Scientist: The target is glutathione transferase from Boreoeutheria: MCLSFRIDMYTEGIIDLYELFMCVLVTPDKKDTRMALIKDRRQNYYFPVFEKVLKSHGQDYLAGNKLSRADIHLVELLYCVEEVDASLLAAFPLLQALKTKISNLPNVKTFL

The starting nanobody, numbered sequentially, is: EVQLVESGGGLVQAGGSLRLSCVASGISIRHRPLAWYRQPPGNERDWVATIGRHLTAYADSVKGRFTVSRDNAKNTLYLQMNSLEPEDTATYYCWDFGNDIWGQGTLVTVSS

The predicted pose of the binder on its target:
Amino acid sequence: MCLSFRIDMYTEGIIDLYELFMCVLVTPDKKDTRMALIKDRRQNYYFPVFEKVLKSHGQDYLAGNKLSRADIHLVELLYCVEEVDASLLAAFPLLQALKTKISNLPNVKTFL
Amino acid sequence: EVQLVESGGGLVQAGGSLRLSCVASGISIRHRPLAWYRQPPGNERDWVATIGRHLTAYADSVKGRFTVSRDNAKNTLYLQMNSLEPEDTATYYCWDFGNDIWGQGTLVTVSS
């Protein structure tokens, strides 16, 4: 499986979760229903998969030792997650470490 | 229907500047994660810059030379490109990360 295909796969998962979190942020009257969907997908699909990828190769970024677009989009999503409910990241220390590393890159500016 | 339309591409000499525009319709770009990508002739799309709800980020190859911004009143994403190099020659695309929607692209050619 080539590097470009893996990056595309990661990005698709990030988009799927981002749609749910953005819905919560802009339409809070359905928060409980959307939170159930978010927790299911976070716990069963995307965050455990991303955490396992980082753990399995032990390198800094989703695709390995090189920064890619998937890392940038993941960290943007992780900030949206924290805006909704920071406890959703409690089980994912490698994702939290990635967010910190990306946020401190000279190429990145955050608006917290 | 959501649409993104890029413009502002053209031929420019090395060291020159261009500003690309991406006009969105069918959605408001306010607080949405948007990105610029580019596809050099015969190559895959490369990430250029992201402007999200919480961050801006740039590829190493364009840091310090390119600036992403948005104008919510005009519903338009911008890419200011300074100190252009021949390696910046590509078709530039804007991407609505939250909806996974791409524009048609605008060609930038940088001559030596």
């Amino acid at each position: 499986m080539c590097l470009s295909f893996r990056i595309d796969m990661y990005t698709e998962g990030i988009i799927d979760l981002y749609e749910l979190f953005m819905c919560v942020l802009v339409t809070p009257d359905k928060k409980d229903t959307r939170m159930a969907l978010i927790k299911d997908r976070r716990q069963n699909y995307y965050f455990p998969v991303f955490e396992k990828v980082l753990k399995s190769h032990g390198q800094d970024y989703l695709a390995g030792n090189k920064l890619s677009r998937a890392d940038i989009h993941l960290v943007e999503l992780l900030y949206c997650v924290e805006e909704v409910d920071a406890s959703l990241l409690a089980a994912f220390p490698l994702l939290q470490a990635l967010k910190t590393k990306i946020s401190n890159l000279p190429n990145v500016k955050t608006f917290l | 229907e959501v649409q993104l339309v890029e413009s502002g591409g053209g031929l420019v000499q090395a060291g020159g500047s261009l500003r690309l525009s991406c006009v969105a319709s069918g959605i408001s770009i306010r607080h949405r994660p948007l990105a610029w990508y580019r596809q050099p002739p015969g190559n895959e799309r490369d990430w250029v810059a992201t402007i999200g709800r919480h961050l801006t980020a740039y590829a190493d190859s364009v840091k310090g030379r390119f600036t992403v911004s948005r104008d919510n009143a005009k519903n338009t994403l911008y890419l200011q490109m300074n100190s252009l190099e021949p390696e910046d020659t590509a078709t530039y695309y804007c991407w609505d990360f939250g909806n996974d929607i791409w524009g048609q692209g605008t060609l930038v050619t940088v001559s030596s």

Colleague: Every structure and outcome here comes from a computational prediction, with nothing measured in a lab.

Scientist: What does G52I do in the binder's CDR2?

Colleague: Gly52 only grazes the target's Glu76 and Phe111. The candidate ranks worse than the start, our baseline. The binder adopts a different pose, with Ile52 against target Phe21, Met22, Leu25 and Cys80, suggesting that the original arrangement lacks room for it.

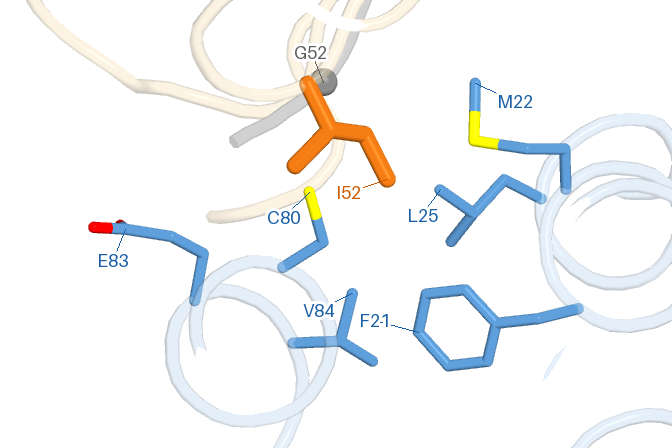
G52I near target Phe21, Met22, Leu25 and Cys80, with the old binder overlaid on the new pose (old side chain gray, new orange, target blue). Here and below, any dashes link polar atoms that lie close in one sampled model; the text follows the consensus of the predictions, so the two can differ.

Scientist: And G52W?

Colleague: Replacing that same lightly touching glycine makes predicted binding far weaker. No reliable pose emerges, again consistent with limited space.

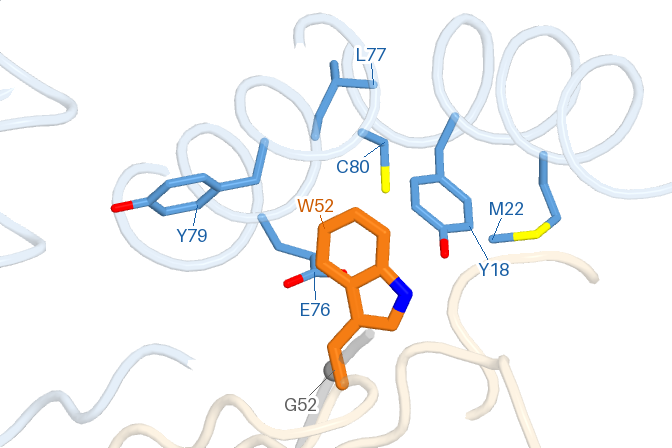
G52W overlaid on the earlier pose, near target Tyr18, Met22 and Glu76.

Scientist: What about L55N, further along CDR2?

Colleague: Leu55 rests against target Val75, Glu76 and Thr110. This ranks far worse, with no dependable placement. Polar asparagine probably cannot replace leucine's hydrophobic packing.

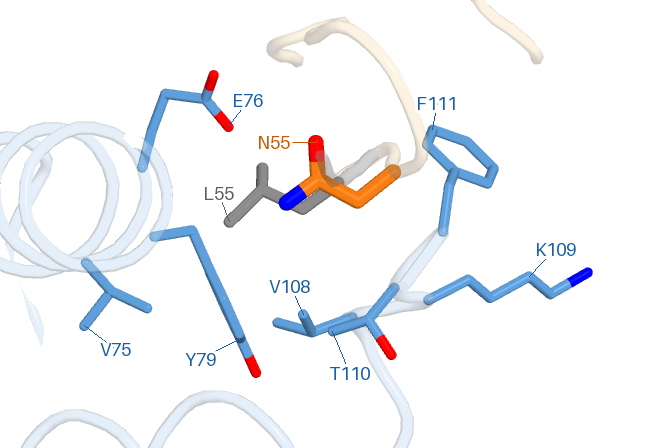
L55N overlaid on the earlier pose, near target Val75, Glu76 and Thr110.

Scientist: How does L55Y compare?

Colleague: It replaces the same packed leucine and is predicted to diminish binding greatly. The pose is uncertain, but the site seems to need leucine's size and shape as well as its hydrophobicity.

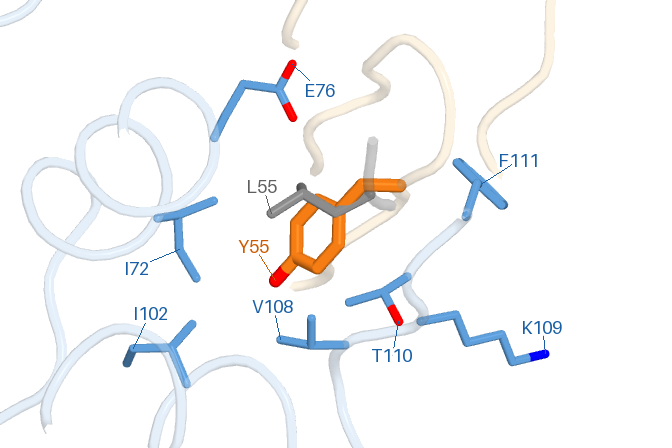
L55Y overlaid on the earlier pose, near target Ile72, Glu76 and Val108.

Scientist: What happens with R53Y in that loop?

Colleague: Arg53 touches target Leu25, forms a salt bridge with Glu83 and makes a backbone hydrogen bond to Glu76. Predicted binding is weaker. Tyrosine keeps the backbone bond and meets target Met22, while binder His31 and Arg32 gain contacts, but these apparently cannot compensate for the lost charge pair.

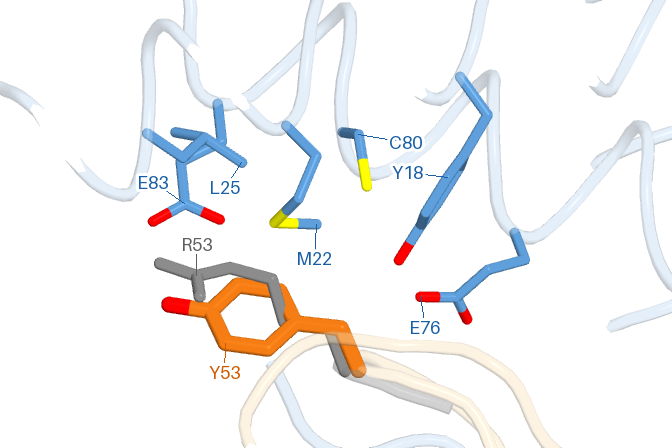
R53Y beside target Met22, Leu25, Glu76 and Glu83.

Scientist: And G52I/H54R/G98F together?

Colleague: Gly52 brushes target Glu76 and Phe111. His54 hydrogen-bonds to both and to Glu83, and lies against Tyr79 and Cys80. In CDR3, Gly98 skims target Ile15, Tyr18 and Glu19. The candidate ranks far worse and has no trustworthy pose. G52I is unfavorable alone, but the other changes' shares cannot be separated.

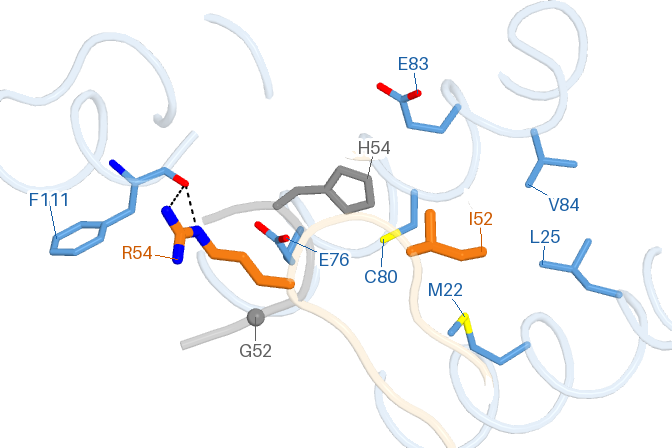
H54R and G52I near target Glu76, Cys80, Glu83 and Phe111.

Scientist: What does T56M do?

Colleague: Thr56, in CDR2, pairs backbone to backbone with target Lys109 and leans on Phe111. Predicted binding is essentially unchanged. Methionine keeps both contacts, probably because the hydrogen bond needs no particular side chain.

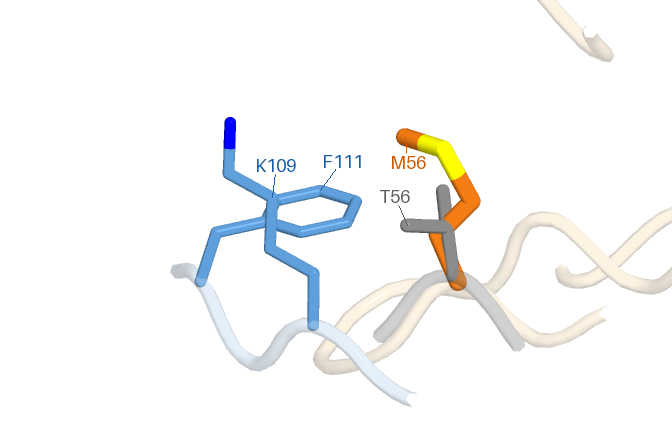
T56M beside target Lys109 and Phe111.

Scientist: How about L55Y/F97I/D100Y?

Colleague: Leu55 contacts target Val75, Glu76 and Thr110. In CDR3, Phe97 covers target Ile14, Ile15, Tyr18 and His73, and Asp100 touches Ile15. Predicted binding is much weaker, with no convincing pose. L55Y could account for that alone, so this says little about the other two.

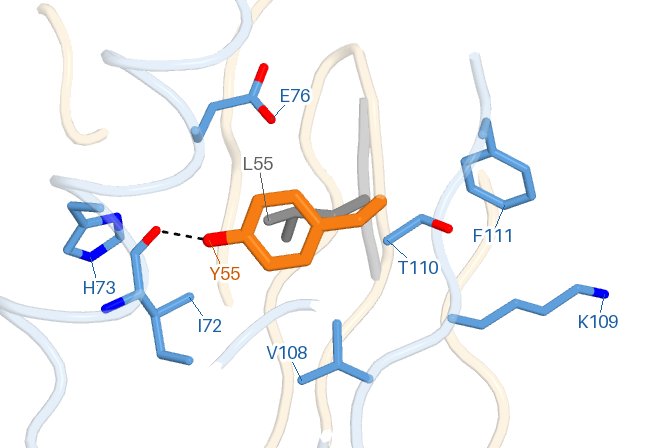
L55Y near target Ile72, Glu76 and Thr110.

Scientist: And T56V?

Colleague: This replaces the threonine beside target Lys109 and Phe111. It ranks about the same, so the start remains the baseline. Both contacts persist, suggesting that threonine's hydroxyl is dispensable.

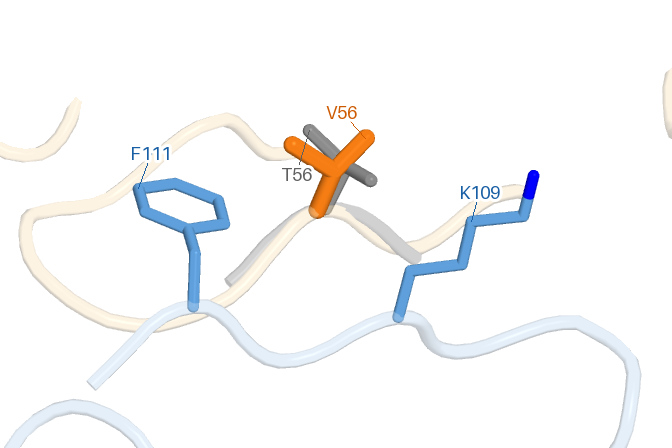
T56V beside target Lys109 and Phe111.

Scientist: What about F97D?

Colleague: Phe97's ring lies across target Ile14, Ile15, Tyr18 and His73. The change is predicted to boost binding and enters the baseline. Aspartate still touches Ile15 and His73, adding a salt bridge to target Arg69 and a hydrogen bond to His73. Those polar partners probably suit a carboxylate better than a ring. Elsewhere, binder His31 gains contacts with target Tyr18, Met22 and Val26, while framework residues Tyr37 and Trp47 lose their packing.

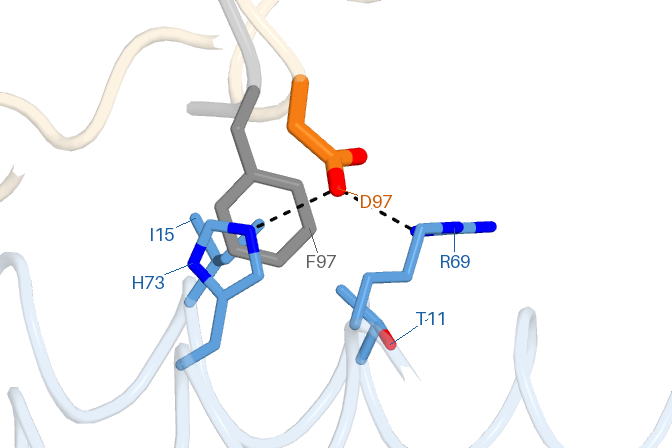
F97D near target Ile15, Arg69 and His73, with the old binder overlaid on the new pose.

Scientist: What does G98L do next door?

Colleague: Gly98 now just brushes target Ile15. The candidate ranks worse than the new baseline. Leucine reaches target Ile15 and Glu19, so added contact is not enough. Placing a greasy group beside an acid, or losing glycine's flexibility, may be the cost.

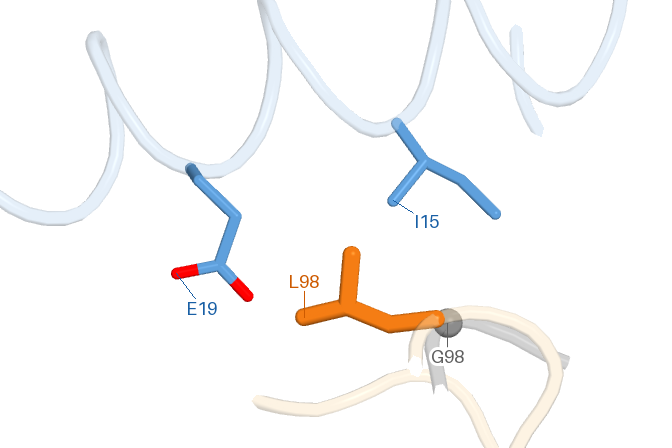
G98L beside target Ile15 and Glu19.

Scientist: And P33K, in CDR1?

Colleague: Pro33 sits against target Tyr18 and His73. Binding is predicted to be far weaker. Lysine keeps both contacts, reaches Glu76 and hydrogen-bonds to His73, but binder Trp95 and Asp97 both lose hold of target Arg69. The added positive charge may disrupt that neighborhood.

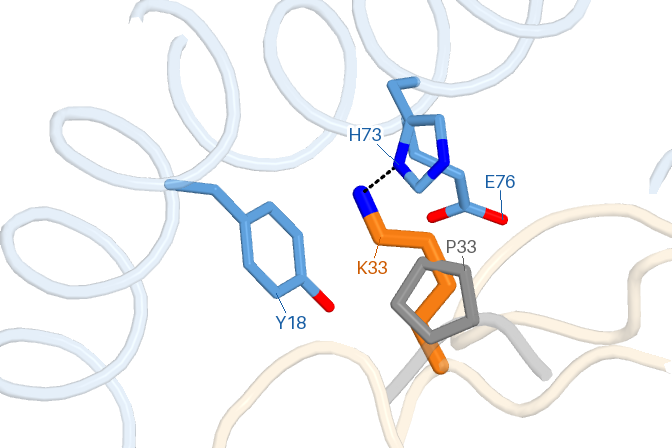
P33K beside target Tyr18, His73 and Glu76.

Scientist: How does W95E fare in CDR3?

Colleague: Trp95 lies against target Arg69. The change is predicted to diminish binding. Despite its complementary charge, glutamate finds no lasting target contact, so the broad ring probably provides packing that a smaller acid cannot.

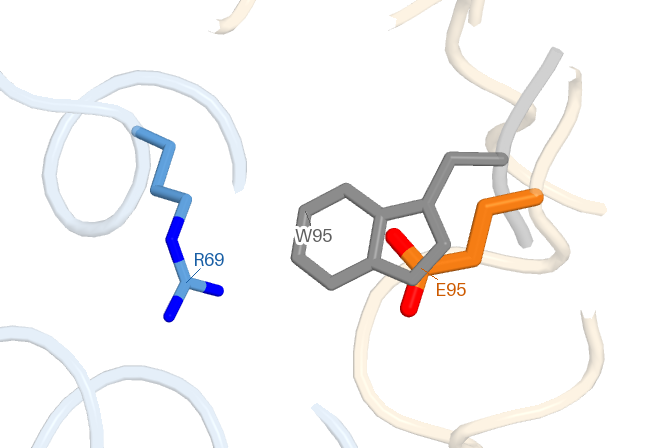
W95E near target Arg69.

Scientist: What about P33I/H54I/T56I?

Colleague: Pro33 touches target Tyr18 and His73, and Thr56 meets Lys109 and Phe111. His54 hydrogen-bonds to target Glu76, Glu83 and Phe111 and contacts Tyr79, Cys80 and Leu112. This candidate ranks better and becomes the baseline.

Ile33 adds packing against target Glu76. Ile54 gives up Glu83 and Cys80 but keeps its backbone bonds and nestles against Glu76, Tyr79 and Leu112. Ile56 preserves threonine's contacts. Better nonpolar packing around an intact backbone pairing is a plausible reason, though no single change can take the credit.

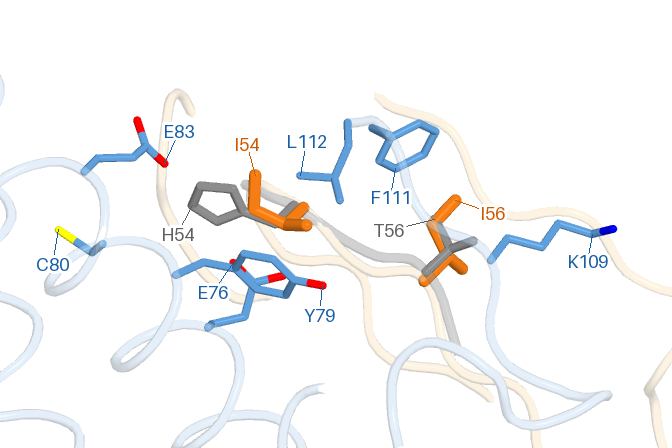
H54I and T56I near target Glu76, Tyr79, Lys109 and Phe111.

Scientist: And I33P/I54Y/D97F from there?

Colleague: Ile33 and Ile54 have the contacts just described, while Asp97 engages target Ile15, Arg69 and His73. Predicted binding is far weaker. Tyr54 keeps the backbone bonds and hydrogen-bonds to target Glu83, but Pro33 touches only Tyr18, and Phe97 cannot form the Arg69 salt bridge. Undoing the favorable F97D probably contributes, although the three effects are entangled.

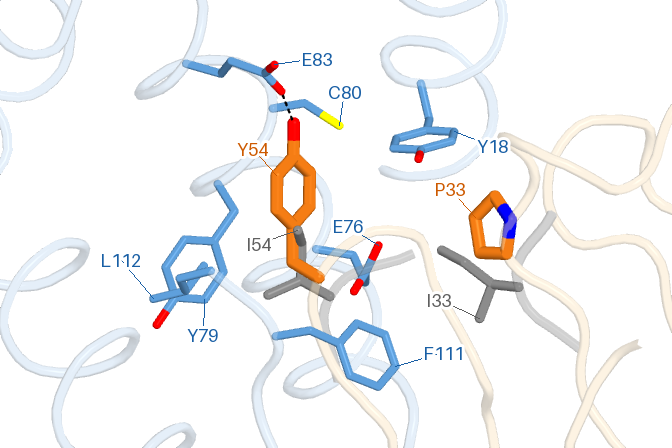
I54Y and I33P near target Tyr18, Glu76, Tyr79 and Glu83.

Scientist: What does A35N do in CDR1?

Colleague: Ala35 has no consistent contact with the target. Predicted binding is stronger, and the change joins the baseline. Asn35 only grazes target Arg69. Meanwhile, binder Leu55 trades packing against target Glu76 for Ile72, and binder Asp97 leaves Ile15. These small shifts do not clearly explain the gain.

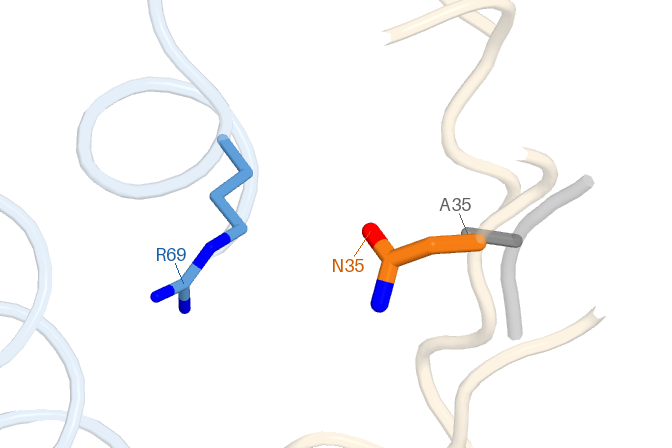
A35N near target Arg69.

Scientist: How about T50Y in CDR2?

Colleague: Thr50 rests on target Ile72. The candidate ranks far worse. Tyrosine keeps that contact, adds target His73 and hydrogen-bonds to Glu76. However, binder Ile54 loses its packing against Glu76, and Leu55 shifts from target Ile72 and Val108 toward Glu76. The large ring seems to displace its neighbors.

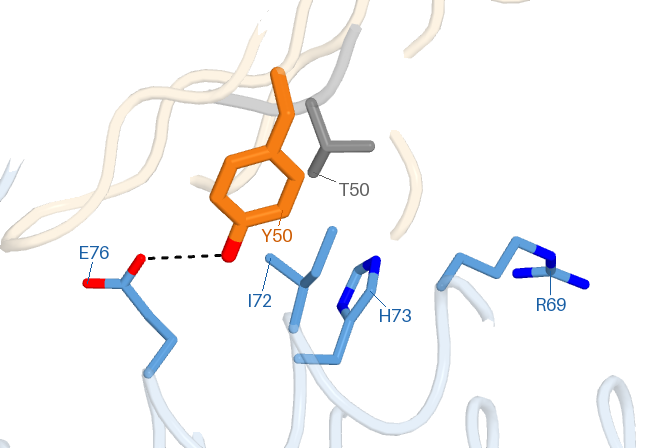
T50Y beside target Ile72, His73 and Glu76.

Scientist: And R53K?

Colleague: Arg53 now touches target Met22, alongside its Glu76 backbone bond and Glu83 salt bridge. The candidate ranks about level, so the baseline stays. Lysine loses Met22 but retains both polar interactions. Together with R53Y, this suggests that positive charge matters more here than exact shape.

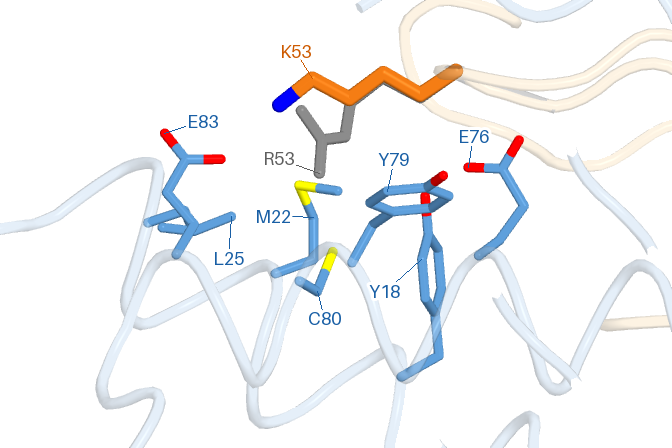
R53K near target Met22, Glu76 and Glu83.

Scientist: Which design is best overall?

Colleague: The one carrying P33I/A35N/H54I/T56I/F97D, which ranks far better than the start and has a confidently predicted interface: EVQLVESGGGLVQAGGSLRLSCVASGISIRHRILNWYRQPPGNERDWVATIGRILIAYADSVKGRFTVSRDNAKNTLYLQMNSLEPEDTATYYCWDDGNDIWGQGTLVTVSS

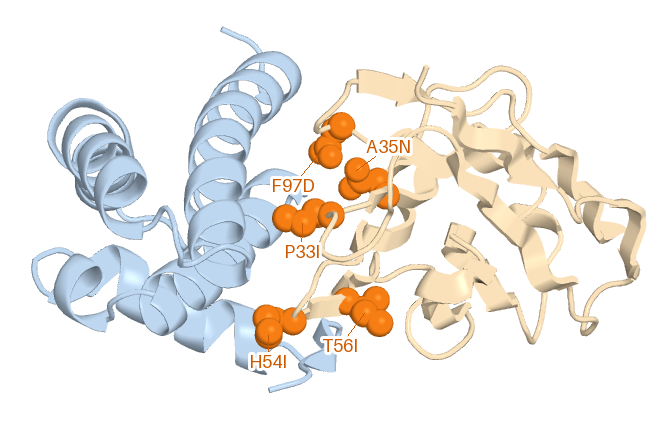
The final complex, with the target pale blue, the binder pale orange and side chains that differ from the start as orange spheres.

Scientist: What does this target want from a binder?

Colleague: The predictions favor an interface built around CDR2, where binder positions 54, 56 and 58 pair with the backbone of target Phe111, Lys109 and Asn107. In that loop they prefer a compact Thr50, glycine at 52, a positive charge at 53 facing target Glu83, and leucine at 55 against target Ile72, Val75, Val108 and Thr110. Position 56 accepts several side chains.

In CDR3, they favor Asp97 pairing with target Arg69 and His73, and Trp95 lying against that arginine. Binder isoleucines at 33, 54 and 56 are supported as a group, and Asn35 helps for unclear reasons.

They argue against bulk at binder positions 50, 52 and 98, lysine at 33, glutamate at 95, and asparagine or tyrosine at 55. Extra contacts at one position can accompany losses at others, so each change is best judged across the whole interface.